The target is a DUF2141 domain-containing protein from an unclassified Bacteroides, and the sequence used here may be just one domain of it. The binder, a nanobody, sits on a site made of strands with exposed hydrophobic side chains and the loops that border them.

Target sequence: MSGQSATLTIEITKIRFEKGWIRLGLYNHPDQFPVNPSRTYDFRKTSLKDGMMEIILDDILPGTYAISLLDDVNGNDQMDYKLVKIPGEGFGFSNNIKPGLKHPPYDQCSFLIPEGQYRIRIEMQYFGKKT

Starting nanobody: QVQLVESGGGLVQAGGSLRLSCAASGSISSALRMGWYRQAPGKQRELVAAIAILGVTRYADSVKGRFTLSRDNAKNTVYLQMNSLKPEDTAVYYCNVLFSDEYWGQGTQVTVSS

This is the structural model for those sequences.
Amino acid sequence: MSGQSATLTIEITKIRFEKGWIRLGLYNHPDQFPVNPSRTYDFRKTSLKDGMMEIILDDILPGTYAISLLDDVNGNDQMDYKLVKIPGEGFGFSNNIKPGLKHPPYDQCSFLIPEGQYRIRIEMQYFGKKT
Amino acid sequence: QVQLVESGGGLVQAGGSLRLSCAASGSISSALRMGWYRQAPGKQRELVAAIAILGVTRYADSVKGRFTLSRDNAKNTVYLQMNSLKPEDTAVYYCNVLFSDEYWGQGTQVTVSS
Repeated sequence: MSGQSATLTIEITKIRFEKGWIRLGLYNHPDQFPVNPSRTYDFRKTSLKDGMMEIILDDILPGTYAISLLDDVNGNDQMDYKLVKIPGEGFGFSNNIKPGLKHPPYDQCSFLIPEGQYRIRIEMQYFGKKT
Repeated sequence: QVQLVESGGGLVQAGGSLRLSCAASGSISSALRMGWYRQAPGKQRELVAAIAILGVTRYADSVKGRFTLSRDNAKNTVYLQMNSLKPEDTAVYYCNVLFSDEYWGQGTQVTVSS
């Protein structure tokens, strides 16, 4: 271990709901994205300010990654399953790519994390709940 | 546009098993969420099981431990394995997939007799 290490700071913006968790998946292989992350991280929304939250990931090996985010408003399993609509869920992807039907978004979501400090911004997006 | 076709429903005795399949006309590998809902006569449609990105899964409390959701991205298919079926599980089961838009199948009837 020659000391290759990265620290990734992720600024998440446009978070619509103050309750629940931000769930983060870190992916280093296309076959895993966006369902089976290499690492998962759960962050309670205790530091939310004006729809913004920072997440810091330490001890990252420099390399190519993709990130997916889930705004899990009901993360403690008390969702009312009798409702026709699931409460608003937010999704975010590195490079702010919106998912599509034609090909997996990994290639478009991937980015290089260099050694040392690195910072990215991911915008939360909300689907299926627009009126 | 994605078309979803459910299969595997039918009549089964209480305690029995069924496996529902939902074949998609296109890739589901980048879907935000996919799963199954059900609607019994006179009731509102309810979530049965779903899997979202990050591998986040959810099951209705009434089916936990009895139903298992799985997916096969190579076949663009979502499965619901239903074990230890009860008369209360009788409903039309709908496949659901979320991308930017939400897609639904036409439903498959499951009837559990006592």

All structures and outcomes described here are computed predictions, plausible but unconfirmed by experiment. Each variant changes the nanobody and is compared with the template, the best design so far.

At the start, binder L32 in CDR1, I53 in CDR2 and L98 in CDR3 gather around target F91. Binder R33 and R58 form salt bridges with target E89 and D72, respectively.

The first change is S29→W, in CDR1, where the serine only grazes target P34. It is predicted to be neutral, and the template stays. The tryptophan hydrogen-bonds to the backbone of target F33 and lies against target H103, but CDR2 loses backbone hydrogen bonds to target P34 and V35. Gains in one loop may cancel losses in the other.

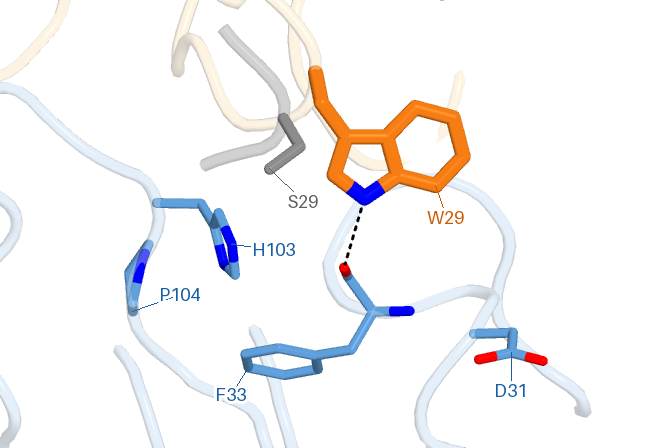
S29→W near target F33 and H103, with the old side chain in gray, the new one in orange and target residues in blue. Throughout, dashed lines are the polar contacts of just the one model drawn; the text follows the consensus of the predictions, so the two can differ.

In CDR3, S100→G and D101→S are made together. Binder S100 lightly brushes target P99 and F127, while D101 has no stable contact. The variant ranks higher and becomes the template. The pose shifts, both new residues form backbone hydrogen bonds with target G100, and binder S101 rests on target L101. Glycine's small size and flexibility may let the two backbones pair, although this variant cannot divide the credit between the changes.

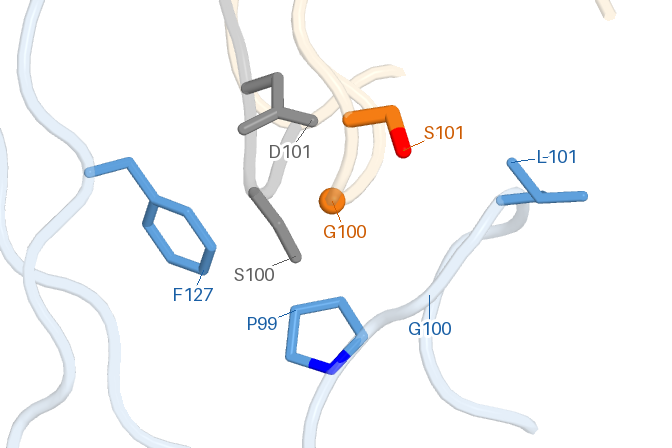
S100→G and D101→S beside target P99, G100, L101 and F127.

G100→A adds a methyl group to the binder glycine that pairs with target G100. Predicted affinity decreases, so the glycine is kept. Alanine preserves its own backbone bond and touches target G100, but binder S101 loses its bond to that residue and binder F99 leaves target K102. Even a small side chain seems to disturb the loop's fit.

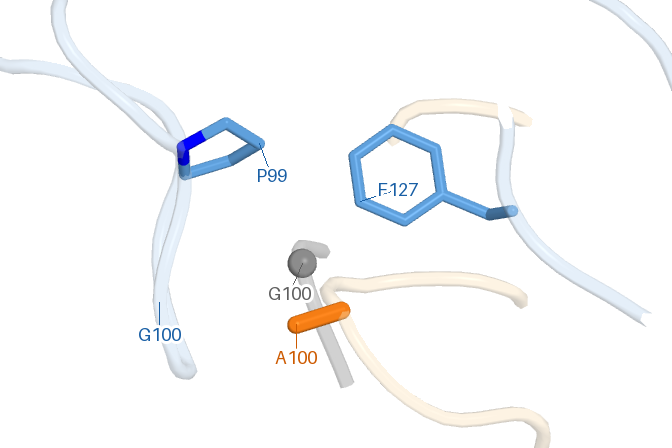
Binder G100→A with target P99, G100 and F127.

The next variant combines S29→N in CDR1 with V56→F in CDR2. The serine now skims target V35, and the valine sits on target L70. The pair is predicted to be deleterious and is dropped. The nanobody adopts a different pose, with its F56 against target P99, K102, H103 and P104, and its N29 just reaching target E89. The ring may be too large for the valine's place, but neither change is tested alone.

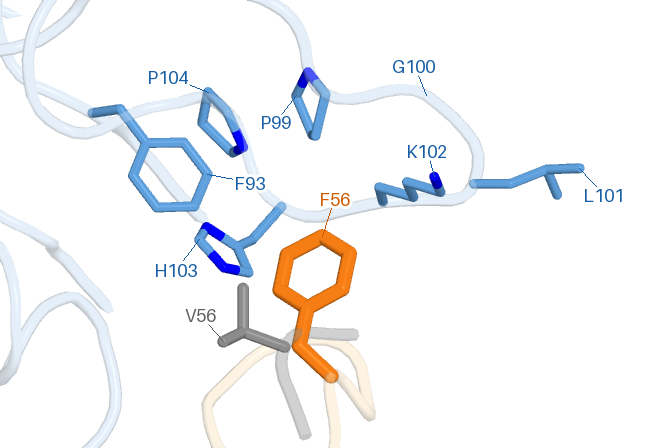
V56→F near target P99, K102, H103 and P104, with the old binder laid onto the new pose.

L32→F puts an aromatic ring in place of the CDR1 leucine that rests on target F91 and F93. This variant ranks far lower, and leucine stays. No reliable pose emerges, so there are no new contacts to interpret. One possibility is that the rigid ring cannot fit where the smaller, branched leucine does.

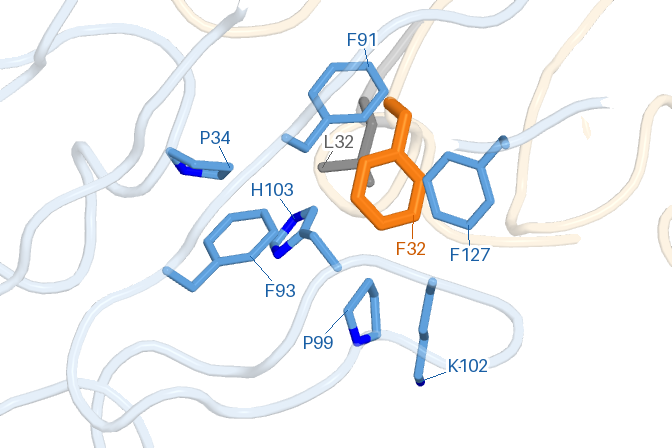
L32→F among target F91, F93, P99 and F127.

In CDR2, L54→A shortens a side chain that lies across target R23, L24 and P37, while its backbone bonds to target V35. The change is predicted to be damaging and is not kept. In a shifted pose, the alanine still touches target R23, and its backbone hydrogen-bonds to target R23, Y27, S68 and P34. These polar contacts apparently do not make up for the surface that leucine buries.

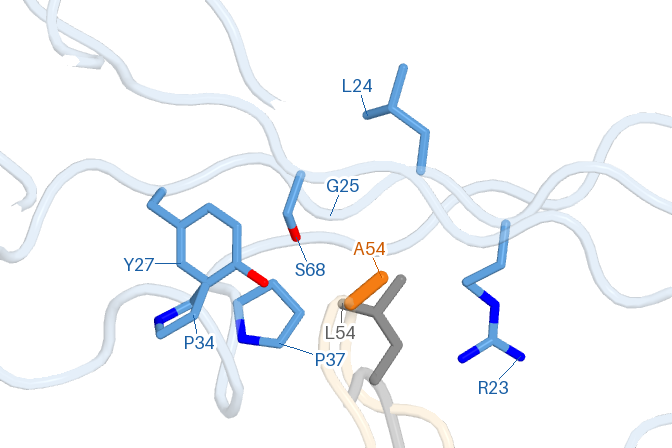
L54→A with target R23, L24, Y27, P34, P37 and S68.

L98→V trims a CDR3 residue that touches both target F91 and F127. Predicted affinity decreases, and the template is unchanged. Valine keeps the contact with target F127 but loses F91, which suggests that this position needs reach as well as hydrophobicity.

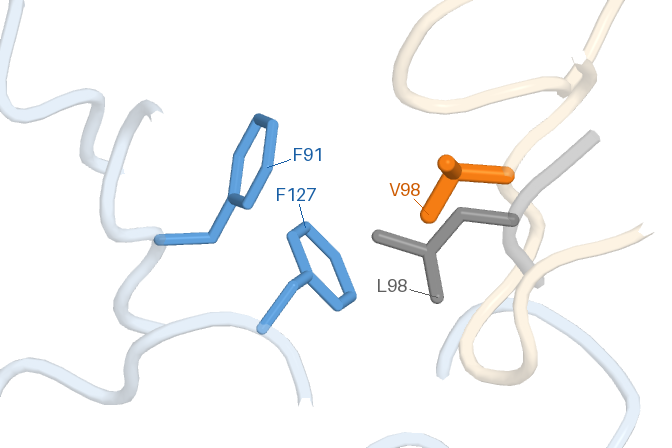
L98→V beside target F91 and F127.

Y59→T alters a CDR2 residue with no lasting contact with the target. The variant ranks about level with the template, which is retained. Threonine makes no steady contact either, and although binder I53 loses its contact with target P34, that appears to matter little.

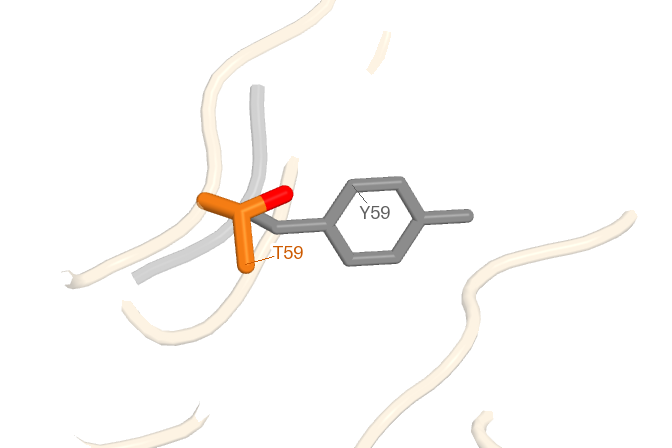
Y59→T, with no target residue close enough to be drawn.

Back in CDR1, S30→Q lengthens a residue that both touches and hydrogen-bonds to target H103. The change is predicted to be beneficial and is carried forward. Glutamine keeps both interactions and adds a hydrogen bond to the backbone of target F33, so its longer side chain probably helps by bridging two target loops. CDR3 also gains contacts: binder F99 meets target L101 and H103, and binder Y103 bonds to the backbone of target L101.

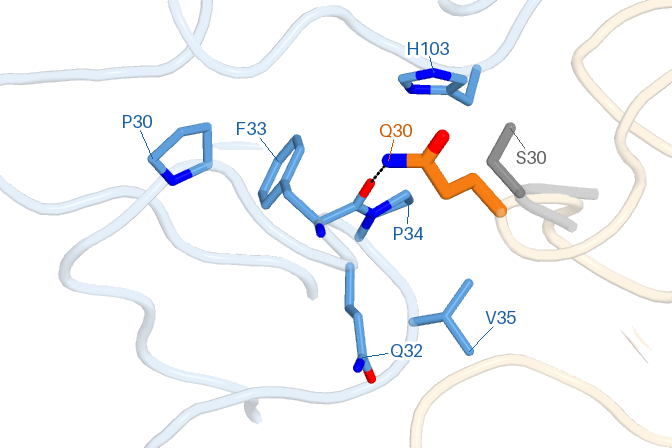
S30→Q with target F33, P34, V35 and H103.

A52→L enlarges a CDR2 residue that sits against target L70. Predicted affinity increases, making this the new template. Leucine holds on to target L70 and also reaches target E89, while binder R58 stops packing against that glutamate. The likely benefit is that a larger hydrophobic side chain fills space that alanine leaves open.

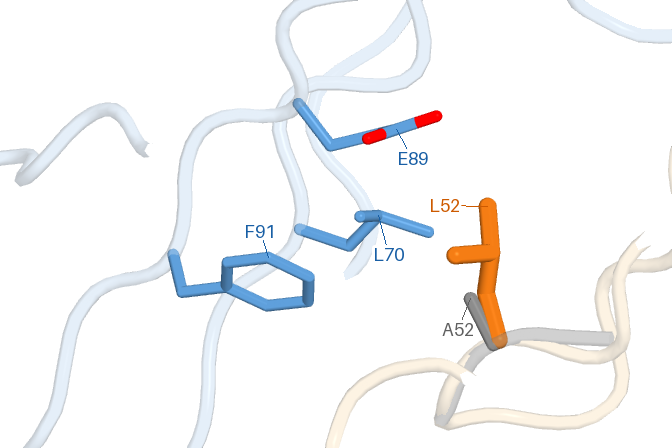
A52→L near target L70, E89 and F91.

L32→F is now tried on this template, where the leucine contacts target F91, F93 and P99. It is predicted to be strongly deleterious and is discarded. The ring keeps those partners and adds target H103 and F127, yet binder F99 loses target H103, and the backbone bond between binder G100 and target G100 disappears. The extra bulk seems to crowd CDR3 away from its partners. A residue can gain contacts while the interface as a whole suffers.

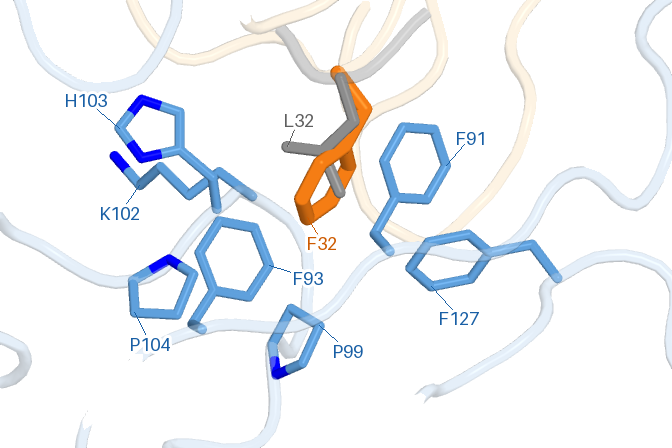
L32→F with target F91, F93, P99, H103 and F127.

Y59→M comes paired with S101→D. Binder Y59 has no stable partner, whereas binder S101 bonds to the backbone of target G100 and touches target L101. Together the changes are predicted to be neutral, and neither is adopted. Methionine stays off the interface, and aspartate keeps the serine's contacts while also leaning on target G100. A bond made through the backbone can plausibly survive a change of side chain.

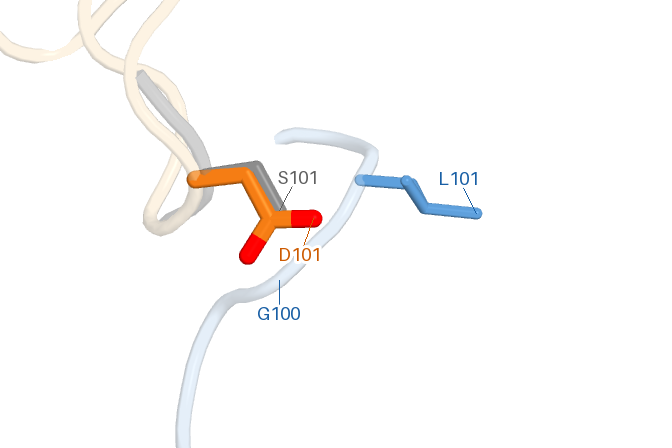
S101→D, from the paired variant, beside target G100 and L101.

Another pair is L32→Y with F99→L. Binder L32 lies on target F91, F93 and P99, and binder F99 covers target L101, K102 and H103. Predicted affinity decreases sharply, so the template stands. The pose shifts as tyrosine extends to target K102, H103 and F127, bonding to the backbone of the first two. Binder L99 lacks the contact with target H103, and binder Q30 loses its bond to target F33. Crowding at position 32 would agree with the phenylalanine results, although F99→L may contribute.

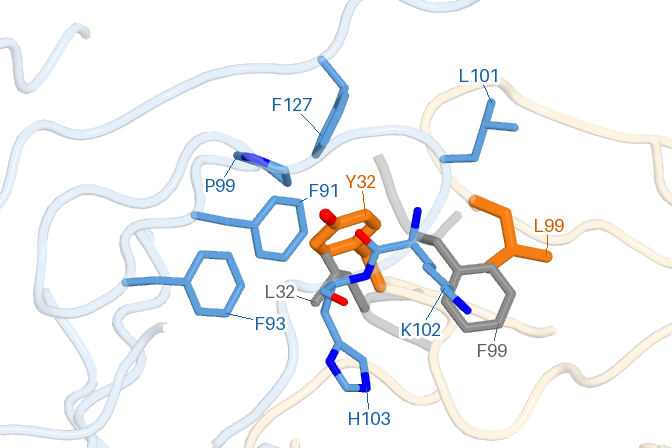
L32→Y and F99→L with target F91, F93, P99, L101, K102 and H103.

S101→D is then made alone, replacing the serine that contacts target G100 and L101. It is predicted to be tolerated, without a gain, and serine is retained. Aspartate again keeps the backbone bond and lies against both target residues. Since this restores the starting residue at no apparent cost, the earlier CDR3 gain probably owes more to S100→G.

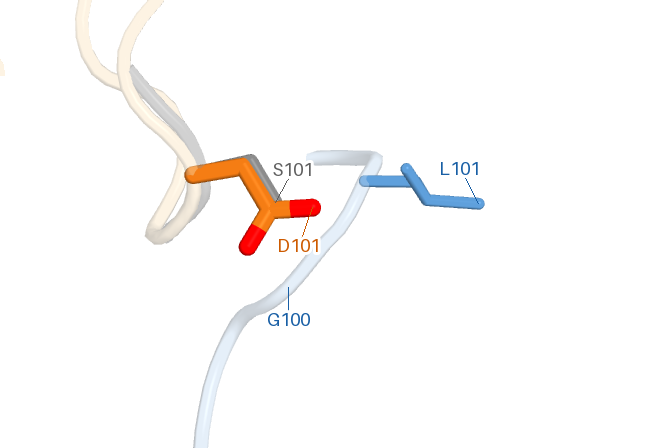
S101→D alone, beside target G100 and L101.

Y103→F removes the hydroxyl from a CDR3 tyrosine that hydrogen-bonds to the backbone of target L101. The ranking is essentially unchanged, as is the template. Phenylalanine packs against target L101 instead, so a nonpolar contact may stand in for the lost bond.

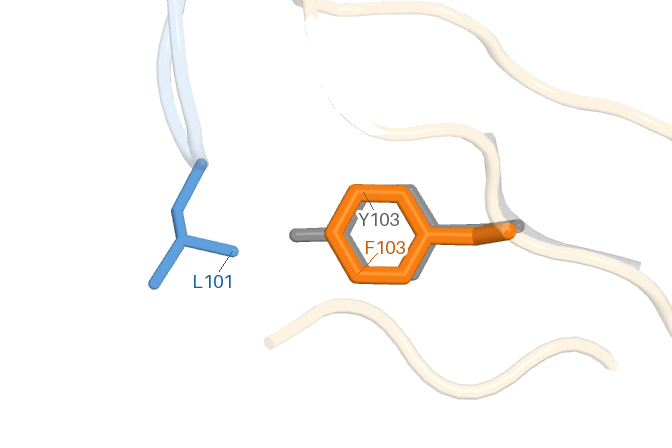
Y103→F next to target L101.

The next variant joins L52→G with F99→Y. Binder L52 touches target L70 and E89, while binder F99 spans target L101 to H103. The combination is predicted to be severely damaging and is set aside. It yields no dependable pose, so contacts cannot explain the result. Glycine would remove packing and could loosen CDR2, and tyrosine adds a hydroxyl that needs room, but their effects cannot be separated.

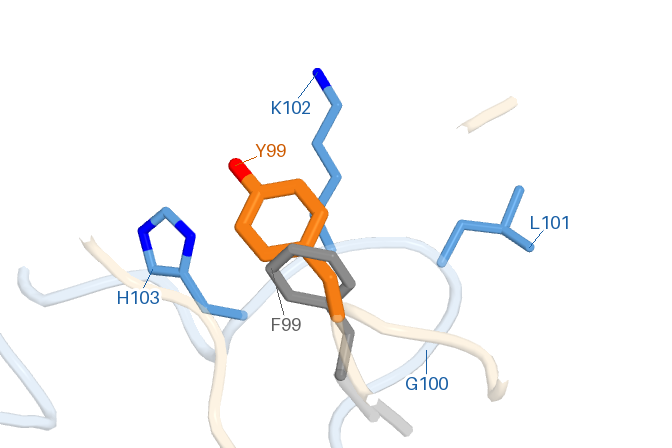
F99→Y near target L101, K102 and H103, with the variant laid onto the earlier design's pose.

L52→V places a shorter branched side chain where leucine meets target L70 and E89. This change is predicted to be neutral, and leucine remains. Valine touches target L70 and F91, while binder I53 loses target L70. Reaching target E89 therefore seems dispensable here, and what probably counts is having more hydrophobic bulk than alanine.

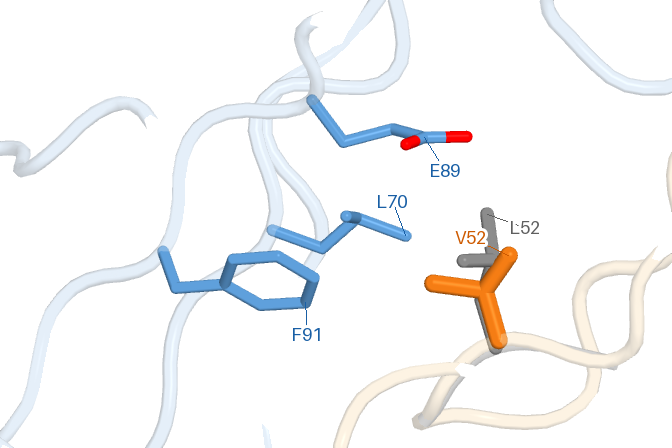
L52→V with target L70, E89 and F91.

A31→S adds a hydroxyl to a CDR1 residue in only glancing contact with target V35. The variant ranks about the same and is not carried forward. Serine makes the same faint contact, suggesting that this side chain contributes little.

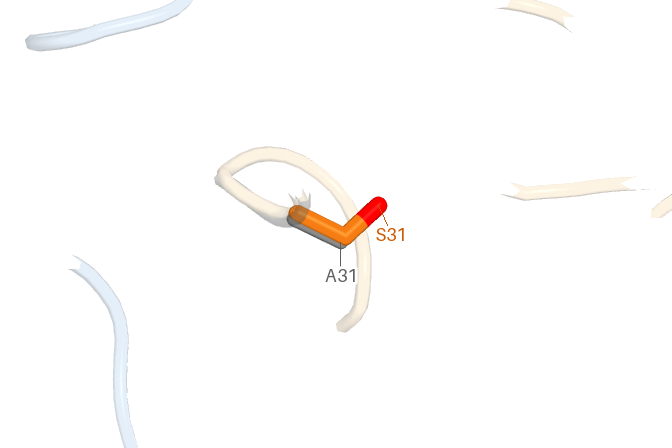
A31→S, with no target residue near enough to be drawn.

The best design overall carries S30→Q, A52→L, S100→G and D101→S. It ranks far higher than the starting nanobody, and its interface is predicted with confidence.

Final nanobody: QVQLVESGGGLVQAGGSLRLSCAASGSISQALRMGWYRQAPGKQRELVAAILILGVTRYADSVKGRFTLSRDNAKNTVYLQMNSLKPEDTAVYYCNVLFGSEYWGQGTQVTVSS

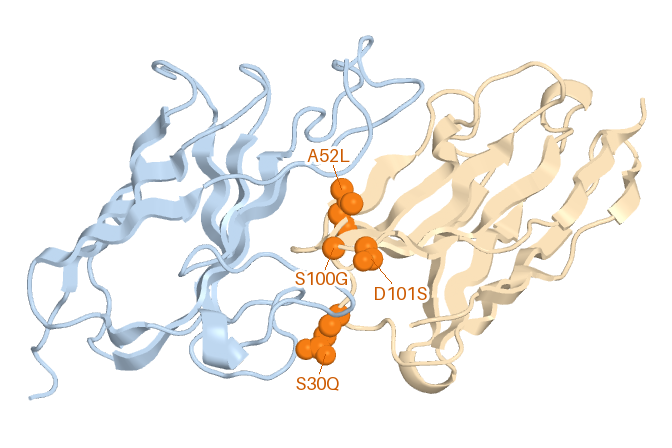
The final complex, with the target in pale blue, the binder in pale orange and side chains that differ from the start as orange spheres.

For this target, the predictions favor a hydrophobic center built from aliphatic side chains of well-matched size. Binder position 32 prefers leucine against target F91, F93 and P99. Leucine is also favored at binder 98, to reach both target F91 and F127, and at binder 54, to cover target R23, L24 and P37. Binder 52 takes leucine or valine against target L70. Binder I53 adds packing, and binder R33 and R58 form salt bridges with the target's acidic E89 and D72, though no variant tests these three positions.

Around that center, the predictions favor hydrogen bonds to the target's loops: glutamine at binder 30 to link target F33 and H103, and glycine at binder 100 so that CDR3 can pair with the backbone of target G100. Binder F99 lies along that same target loop, but is never changed alone. Binder positions 31, 59, 101 and 103 accept the substitutions tried, and 29 accepts tryptophan. The changes to avoid are shorter side chains at binder 54 and 98, even a methyl group at 100, the pairs S29→N with V56→F and L52→G with F99→Y, and especially an aromatic ring at 32.